# Substitutions in a minibinder against an acyl carrier protein

The binder covered a largely helical surface on an acyl carrier protein from Chromobacteriaceae, where hydrophobic side chains lay among acidic ones, with loops at the margins. All structures and binding effects described here were computed rather than measured, and the predictions may be mistaken.

Target sequence: MMDAVEKQIFPVEARVLAVMAATLGADVESMRPQASLVDELYADSLELLDMVMALNDAFGIEIGADDIAGIRTVGDVCSAVRQRLAA

Starting binder, 91 residues: MSRELRRRVGKVFFEALFMGPENEEEVIEAIEEIESEELREEFLRFFEKIKEAPEGLVAEYLRGASSPEGRRRLREILRELKSLLRRADAQ

Folding the sequences together gives this model.
Amino acid sequence: MMDAVEKQIFPVEARVLAVMAATLGADVESMRPQASLVDELYADSLELLDMVMALNDAFGIEIGADDIAGIRTVGDVCSAVRQRLAA
Amino acid sequence: MSRELRRRVGKVFFEALFMGPENEEEVIEAIEEIESEELREEFLRFFEKIKEAPEGLVAEYLRGASSPEGRRRLREILRELKSLLRRADAQ
Repeated sequence: MMDAVEKQIFPVEARVLAVMAATLGADVESMRPQASLVDELYADSLELLDMVMALNDAFGIEIGADDIAGIRTVGDVCSAVRQRLAA
Repeated sequence: MSRELRRRVGKVFFEALFMGPENEEEVIEAIEEIESEELREEFLRFFEKIKEAPEGLVAEYLRGASSPEGRRRLREILRELKSLLRRADAQ
């Protein structure tokens, strides 16, 4: 059983990866922080849009065009979500 | 269908949703490479639905300007397109 402290410390990253796996059709194990969404996970534009919308819904945030300009990797997605949650 | 064709089909439909359906010629060219005549017809009918949809749904979403109705419509469009793409991959 996962303890409550562990869930609090890592829930954002784990949830981000789960949404990404579901929307991009990618294996969670292939989602290293530096993995490129386009070049390594083979995301196309529709899948990326679907991912953004799913993340916004899951976290109650508004990732948009300004955030997307800085997103190339799995780590960039996690960072964008964290930044919106802190705002 | 091949991964390359799937990417091209996804790209032309994304562009149609983002910038508007002025890219109709490119959409038709990509659809014509799909081997199944039945699926080609379904993608063409879906493109006609996109031409009738409000313009700018994706742009408004990414600017944070979508109405609740605009967001629902965009989700419906994406769900339908994903369903078509999954069926094309299964054949």

At the outset, binder Phe14, Val58, Leu74, Leu78 and Leu81 covered a patch formed by target Leu46, Leu49 and Met53. Binder Tyr61 and Leu62 reached target Asn56, Ala65 and Ile68, while binder Arg75 and Lys82 formed salt bridges with target Asp57 and Asp50. Each step applied substitutions to the incumbent, the best binder so far, and was compared with it.

## Step 1: Leu62Phe, Lys82Arg, Asp89Glu

Once these substitutions were made, the predicted interaction was severely undermined. In binder helix 4, Phe62 kept leucine's contacts and added target Leu49. In helix 5, Arg82 retained the bridge to target Asp50, and position 89 stayed off the interface. Binder Arg7 replaced Arg3 against target Tyr42. These modest changes did not explain the loss.

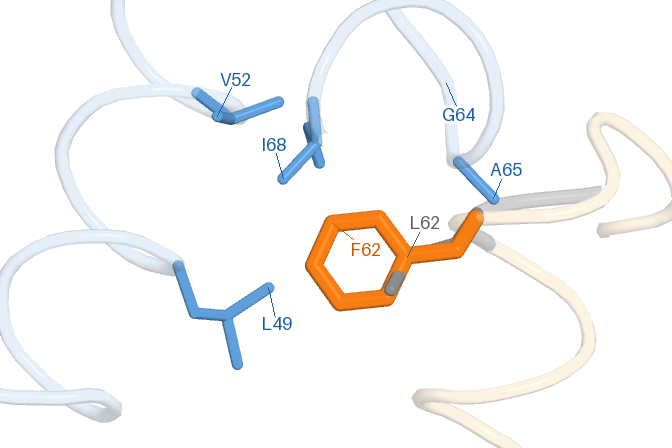
Leu62Phe near target Leu49, Ala65 and Ile68, with the old side chain gray, the new one orange and target residues blue. Throughout, dashed lines are the polar contacts of just the one model drawn; a bond that most other predictions lack is treated as absent in the text.

## Step 2: Leu78Gln, Lys82Thr

This pair greatly weakened predicted affinity. Binder Gln78 gave up leucine's packing on target Leu49, instead touching Met53 and hydrogen bonding to Asp50. Binder Thr82, short and uncharged, only grazed target Asp50. The new hydrogen bond was probably poor compensation for a hydrophobic contact and a salt bridge.

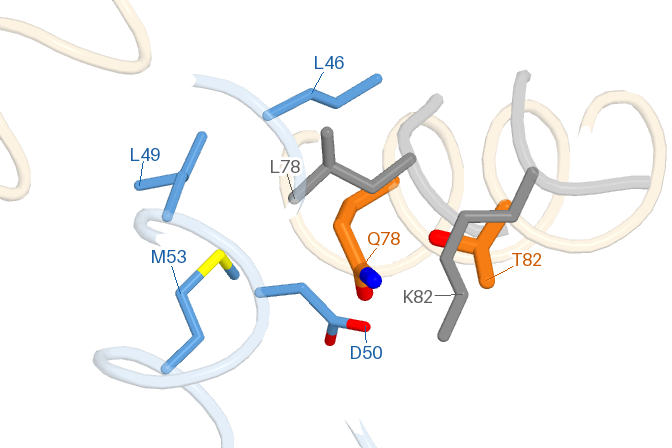
Leu78Gln and Lys82Thr beside target Leu49, Asp50 and Met53.

## Step 3: Phe14Tyr, Leu62Asp

This variant was expected to bind far more weakly than the incumbent, and it could not be placed reliably on the target. Binder Phe14, in helix 1, had rested on target Ser45, Leu46 and Leu49, and binder Leu62 on target Ala65 and Ile68. Introducing a hydroxyl and a charge at these largely nonpolar sites may have made them costly to bury.

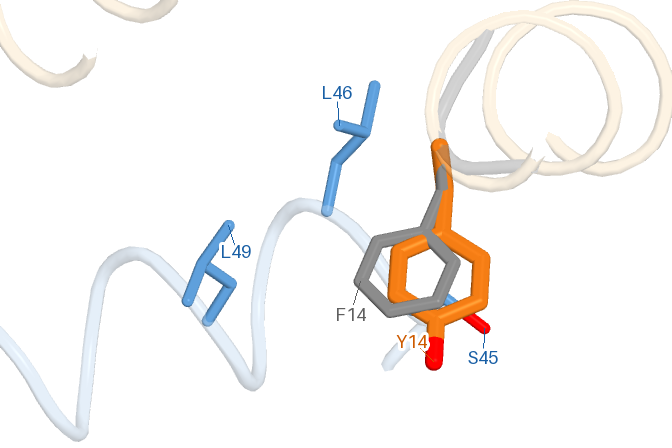
Phe14Tyr, laid onto the earlier design's pose, with target Ser45, Leu46 and Leu49.

## Step 4: Ser36Asn, Leu62Phe, Lys82Arg

The binding outlook for this combination was strongly negative, with no dependable modelled complex. Binder Ser36 lay in a loop without lasting target contact. The other two substitutions repeated those of step 1, casting suspicion on that pair without separating its members.

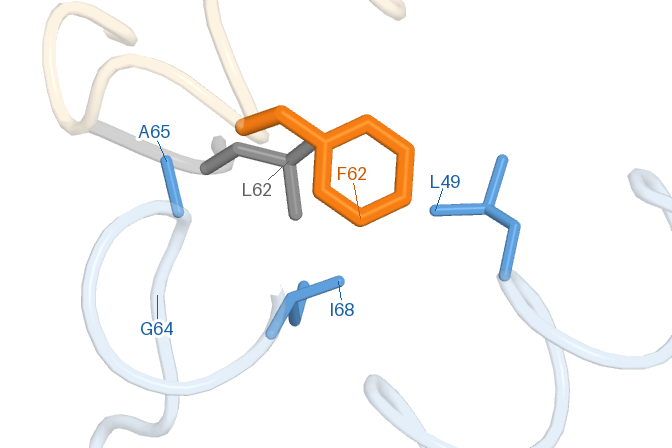
Leu62Phe with target Leu49, Gly64, Ala65 and Ile68.

## Step 5: Leu74Asp, Leu81Tyr

With both helix 5 leucines replaced, the predicted interaction was badly undermined and the binder's placement became uncertain. Binder Leu74 had packed against target Met53, and binder Leu81 against target Leu46. Aspartate plausibly suited neither the methionine nor the acidic surroundings, and tyrosine may have been too bulky.

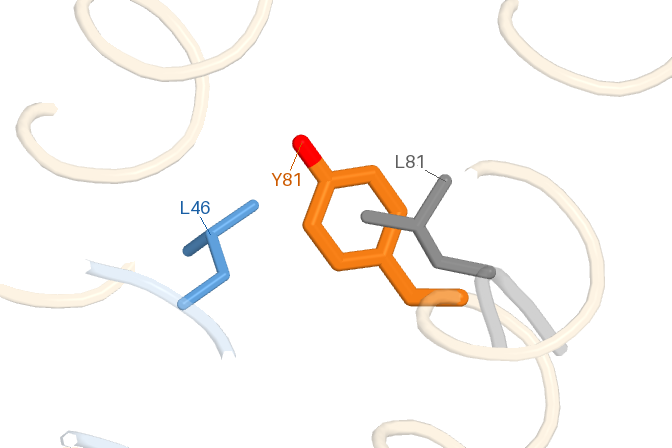
Leu81Tyr beside target Leu46.

## Step 6: Lys11Asp, Phe18Lys, Lys82Arg

These substitutions lowered predicted affinity. In helix 1, binder Asp11 gained hydrogen bonds to the side chain and backbone of target Ser45, where lysine had made no stable contact. Position 18 remained off the interface. Binder Arg82 kept the bridge to target Asp50 but lost lysine's packing there. That loss, or an effect of Lys18 on the binder's fold, may have outweighed the new bonds.

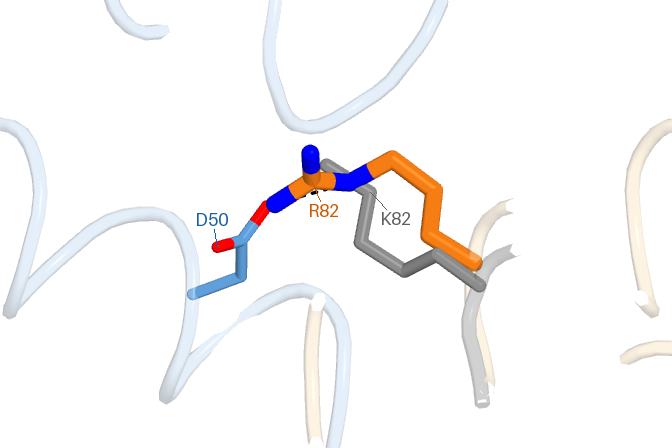
Lys82Arg beside target Asp50.

## Step 7: Tyr61Ile, Lys82Ala

This variant was predicted to bind much more weakly, and no convincing arrangement emerged. Binder Tyr61 had laid its ring on target Met53 and hydrogen bonded to Asn56. Isoleucine could not supply that bond, nor could alanine bridge to target Asp50, so two polar anchors were presumably lost together.

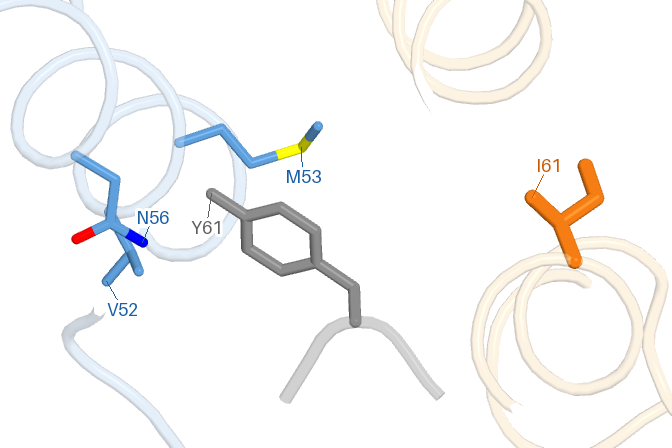
Tyr61Ile, laid onto the earlier design's pose, with target Val52, Met53 and Asn56.

## Step 8: Tyr61Val, Leu62Tyr

The predicted effect on binding was sharply negative, again without a reliable complex. Binder Val61 lacked the reach and hydroxyl that tyrosine had offered target Met53 and Asn56. Binder Tyr62 brought a larger, more polar group to leucine's site on target Ala65 and Ile68. Either could have disturbed the seating of helix 4.

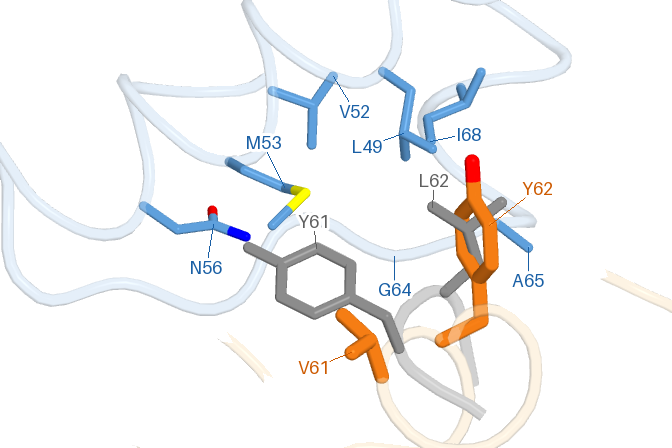
Tyr61Val and Leu62Tyr near target Met53, Asn56, Ala65 and Ile68.

## Step 9: Arg3Glu, Arg75Met, Leu81Val

Once these were introduced, the modelled interaction weakened. Binder Glu3 lost arginine's contact with target Tyr42. Binder Met75 traded the bridge to target Asp57 for packing on Met53, although binder Arg71 took over that bridge. Binder Val81 still touched target Leu46. Reduced positive charge opposite an acidic surface was one plausible cause.

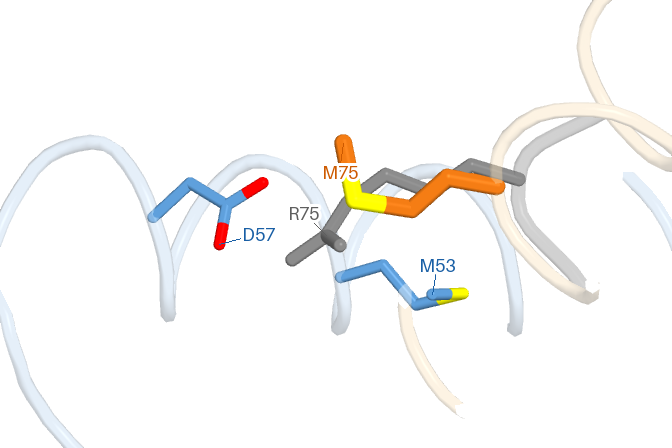
Arg75Met with target Met53 and Asp57.

## Step 10: Leu62Gly, Arg75Glu, Leu81Val

This set cut predicted affinity steeply. Binder Gly62 lost the packing on target Ile68 and the backbone hydrogen bond to Ala65. Binder Glu75 touched target Met53 but put a negative charge near Asp57, while binder Val81 stayed on target Leu46. New salt bridges from binder Arg6 and Arg71 apparently could not offset the lost packing and the repulsion.

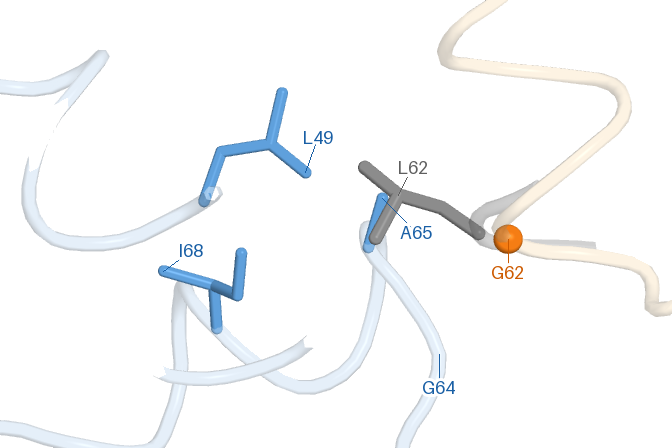
Leu62Gly with target Gly64, Ala65 and Ile68.

## Step 11: Arg7Phe, Gly10Ala, Leu62Phe

This variant was expected to bind more strongly, and it became the incumbent with all three substitutions. In helix 1, binder Arg7 and Gly10 had only brushed the target. Phe7 now lay across the target loop at Tyr42, Ala43 and Asp44, and Ala10 fitted against target Asp44 and Leu46. Binder Arg6 also gained a bridge to target Asp44 and a hydrogen bond to the Tyr42 backbone.

Binder Phe62 added target Leu49, Val52 and Gly64 but lost the backbone bond to Ala65. Because Phe62 had appeared in two poor variants, the closer fit of helix 1 seemed the likelier source of the gain.

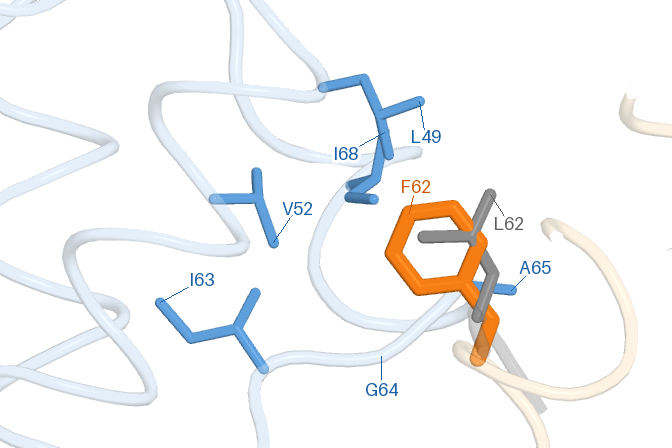
Leu62Phe with target Leu49, Val52, Gly64 and Ile68.

## Step 12: Arg3Phe, Gly64Asn, Leu85Trp

The binding outlook here was very unfavorable, and the computed placement was unreliable. Binder Arg3 had packed on target Tyr42, binder Gly64 sat in a loop without steady contact, and binder Leu85 skimmed target Asp44 and Leu46. Crowding by the larger aromatic groups or strain in the loop was possible, but neither was established.

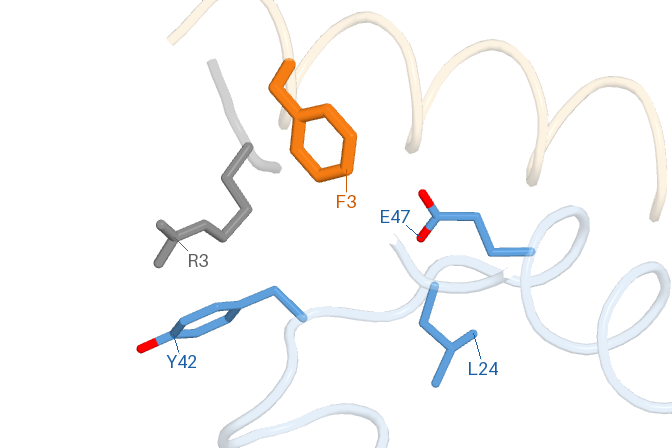
Arg3Phe, laid onto the earlier design's pose, with target Leu24, Tyr42 and Glu47.

## Step 13: Arg6Asn, Leu81Tyr, Lys82His

After these substitutions, the predicted interaction deteriorated greatly, leaving no trustworthy complex. Binder Arg6 had bridged target Asp44 and Glu47, and binder Lys82 had engaged target Asp50 and the Thr23 backbone. Their shorter, largely neutral replacements were unlikely to do the same. Binder Tyr81 again placed a large ring at the site facing target Leu46.

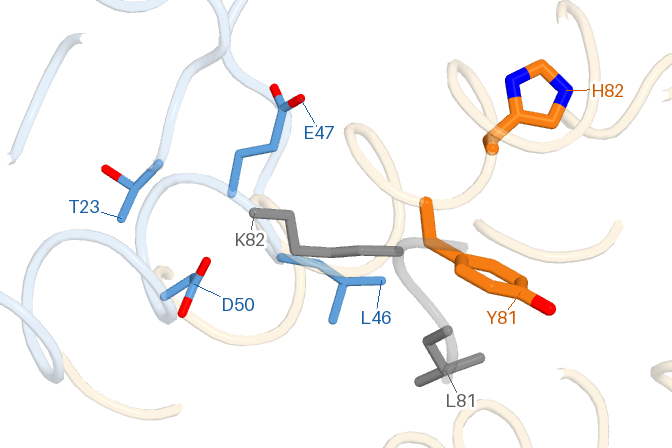
Leu81Tyr and Lys82His, laid onto the earlier design's pose, with target Thr23, Leu46, Glu47 and Asp50.

## Step 14: Arg3Phe, Phe13Trp, Lys82Tyr

These aromatic replacements sharply reduced predicted affinity, and the binder found no well-defined position. Binder Tyr82 could not form the salt bridge to target Asp50. Binder Phe3 removed a positive charge beside target Tyr42, and binder Trp13 enlarged a residue that had scarcely met target Leu46. Their separate effects remained unknown.

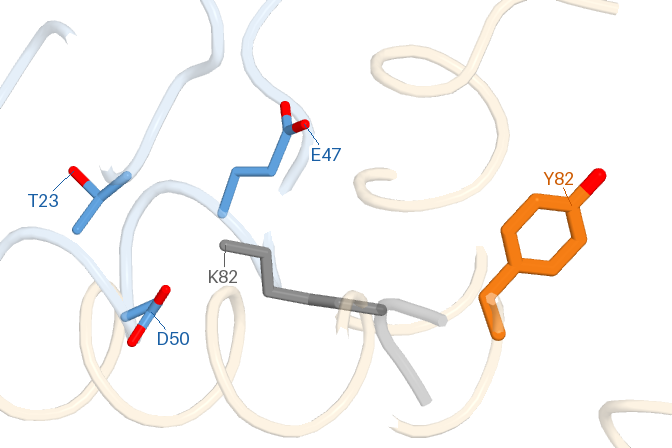
Lys82Tyr, laid onto the earlier design's pose, with target Thr23, Glu47 and Asp50.

## Step 15: Arg3Glu, Phe7Leu

This variant was predicted to bind less well than the incumbent. Binder Glu3 still packed on target Tyr42, but binder Leu7 kept only target Asp44, losing Tyr42 and Ala43. Leucine probably covered the loop less fully than a flat ring, although the charge reversal at position 3 may also have contributed.

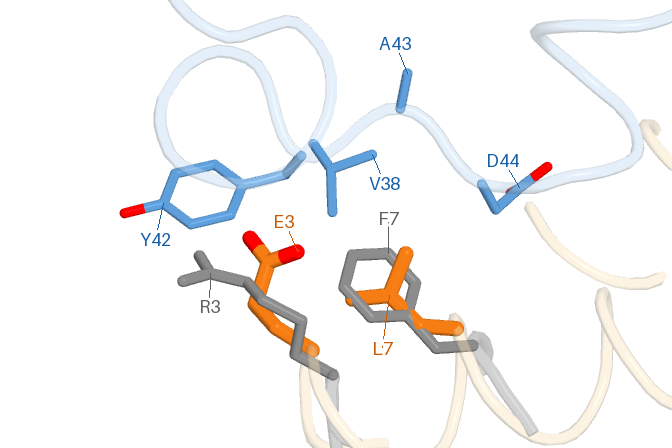
Arg3Glu and Phe7Leu with target Val38, Tyr42, Ala43 and Asp44.

## Step 16: Phe7Leu, Ala10Gln, Leu78Met

The forecast for binding was strongly negative, and the binder shifted on the target. Binder Gln10 hydrogen bonded to target Asp44, and binder Met78 added target Met53 to leucine's contacts. However, binder Leu7 lost steady contact, Arg3 left target Tyr42, and Arg6 lost its bonds to target Tyr42 and Asp44. The long glutamine, together with removal of the ring, may have pried helix 1 from the loop.

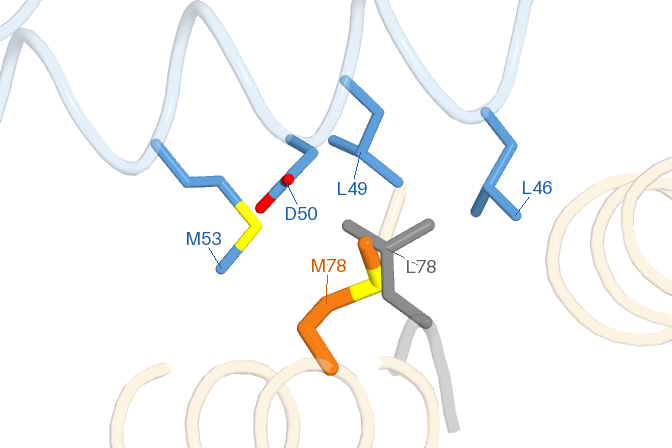
Leu78Met with target Leu46, Leu49, Asp50 and Met53.

## Step 17: Asn23Arg, Lys82Arg

Once this pair was made, the computed interaction was greatly weakened. Binder position 23, in a loop, made no steady contact in either form. Binder Arg82 retained the bonds to target Thr23 and Asp50 but no longer packed on Asp50, and binder Leu78 lost target Leu46. Arginine's broader head may have fitted less well than lysine's, though these small changes hardly explained so large a drop.

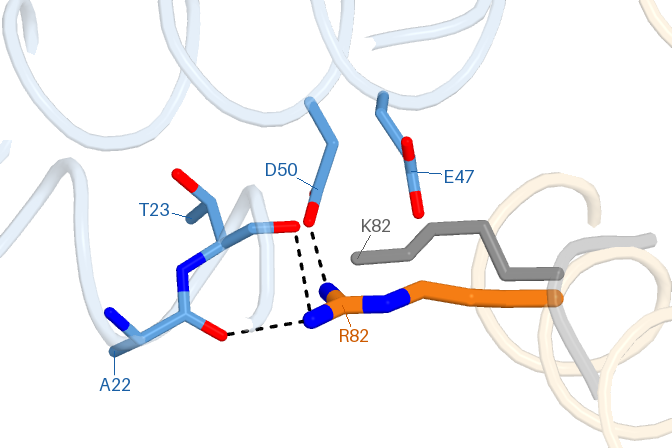
Lys82Arg with target Thr23, Glu47 and Asp50.

## Step 18: Lys11Asp, Phe62Leu

These substitutions improved predicted affinity, and both were carried forward. Binder Asp11 hydrogen bonded to target Ser45, which lysine had merely grazed. Binder Leu62 gave up target Leu49 and Val52 but recovered the packing and backbone bond with Ala65. Binder Ala10 also gained a backbone hydrogen bond to target Ser45, and binder Phe14 regained target Leu46. Neither substitution was tested alone, but the result suggested that Phe62 had been dispensable and that the decline in step 6 arose from Asp11's companions or the earlier background.

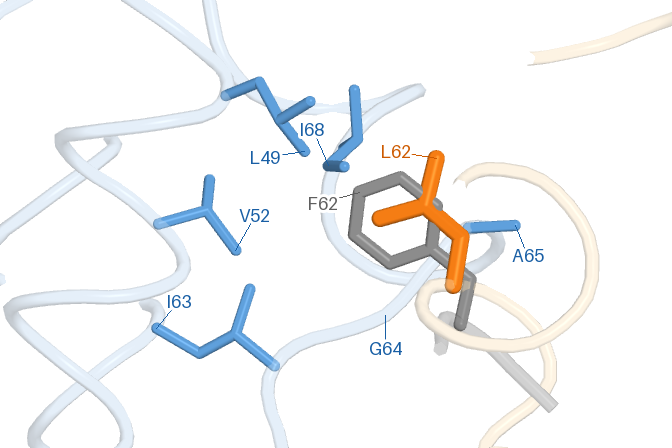
Phe62Leu with target Gly64, Ala65 and Ile68.

## The final design

The step 18 variant was the best overall, with a confidently modelled interface and much stronger predicted binding than the start. Its net substitutions, Arg7Phe, Gly10Ala and Lys11Asp, all lay in helix 1.

Final binder: MSRELRFRVADVFFEALFMGPENEEEVIEAIEEIESEELREEFLRFFEKIKEAPEGLVAEYLRGASSPEGRRRLREILRELKSLLRRADAQ

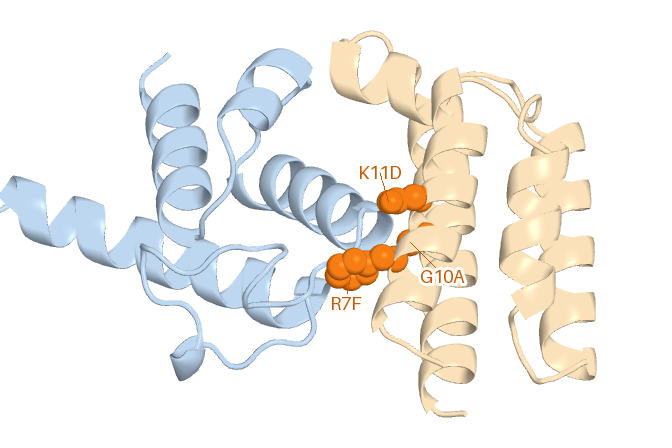
The final complex, with the target pale blue, the binder pale orange and side chains that differ from the start as orange spheres.

## What the predictions favored

Because substitutions were always combined, preferences at single positions remained inferences. The predictions favored a close fit of helix 1 against the target's Tyr42 to Leu46 stretch, with an aromatic ring at binder position 7, a small alanine at 10 and a hydrogen bond acceptor at 11 for target Ser45.

Over target Leu46, Leu49 and Met53, they favored hydrophobic binder residues: Phe14, Val58, Leu74, Leu78 and Leu81. Binder Tyr61 supplied both packing and a hydrogen bond to target Asn56, while Leu62 suited target Ala65 and Ile68, although phenylalanine was tolerated in one background.

Around this core, the predictions favored positive charges, with binder Arg6 facing target Asp44 and Glu47, Arg75 facing Asp57, and Lys82 facing Asp50. Every variant that replaced Lys82 was predicted to bind worse, even with arginine. The changes to avoid appeared to be polar or charged groups on the hydrophobic patch, acidic residues opposite target carboxylates, removal of Tyr61, and extra bulk at binder positions 10 and 81.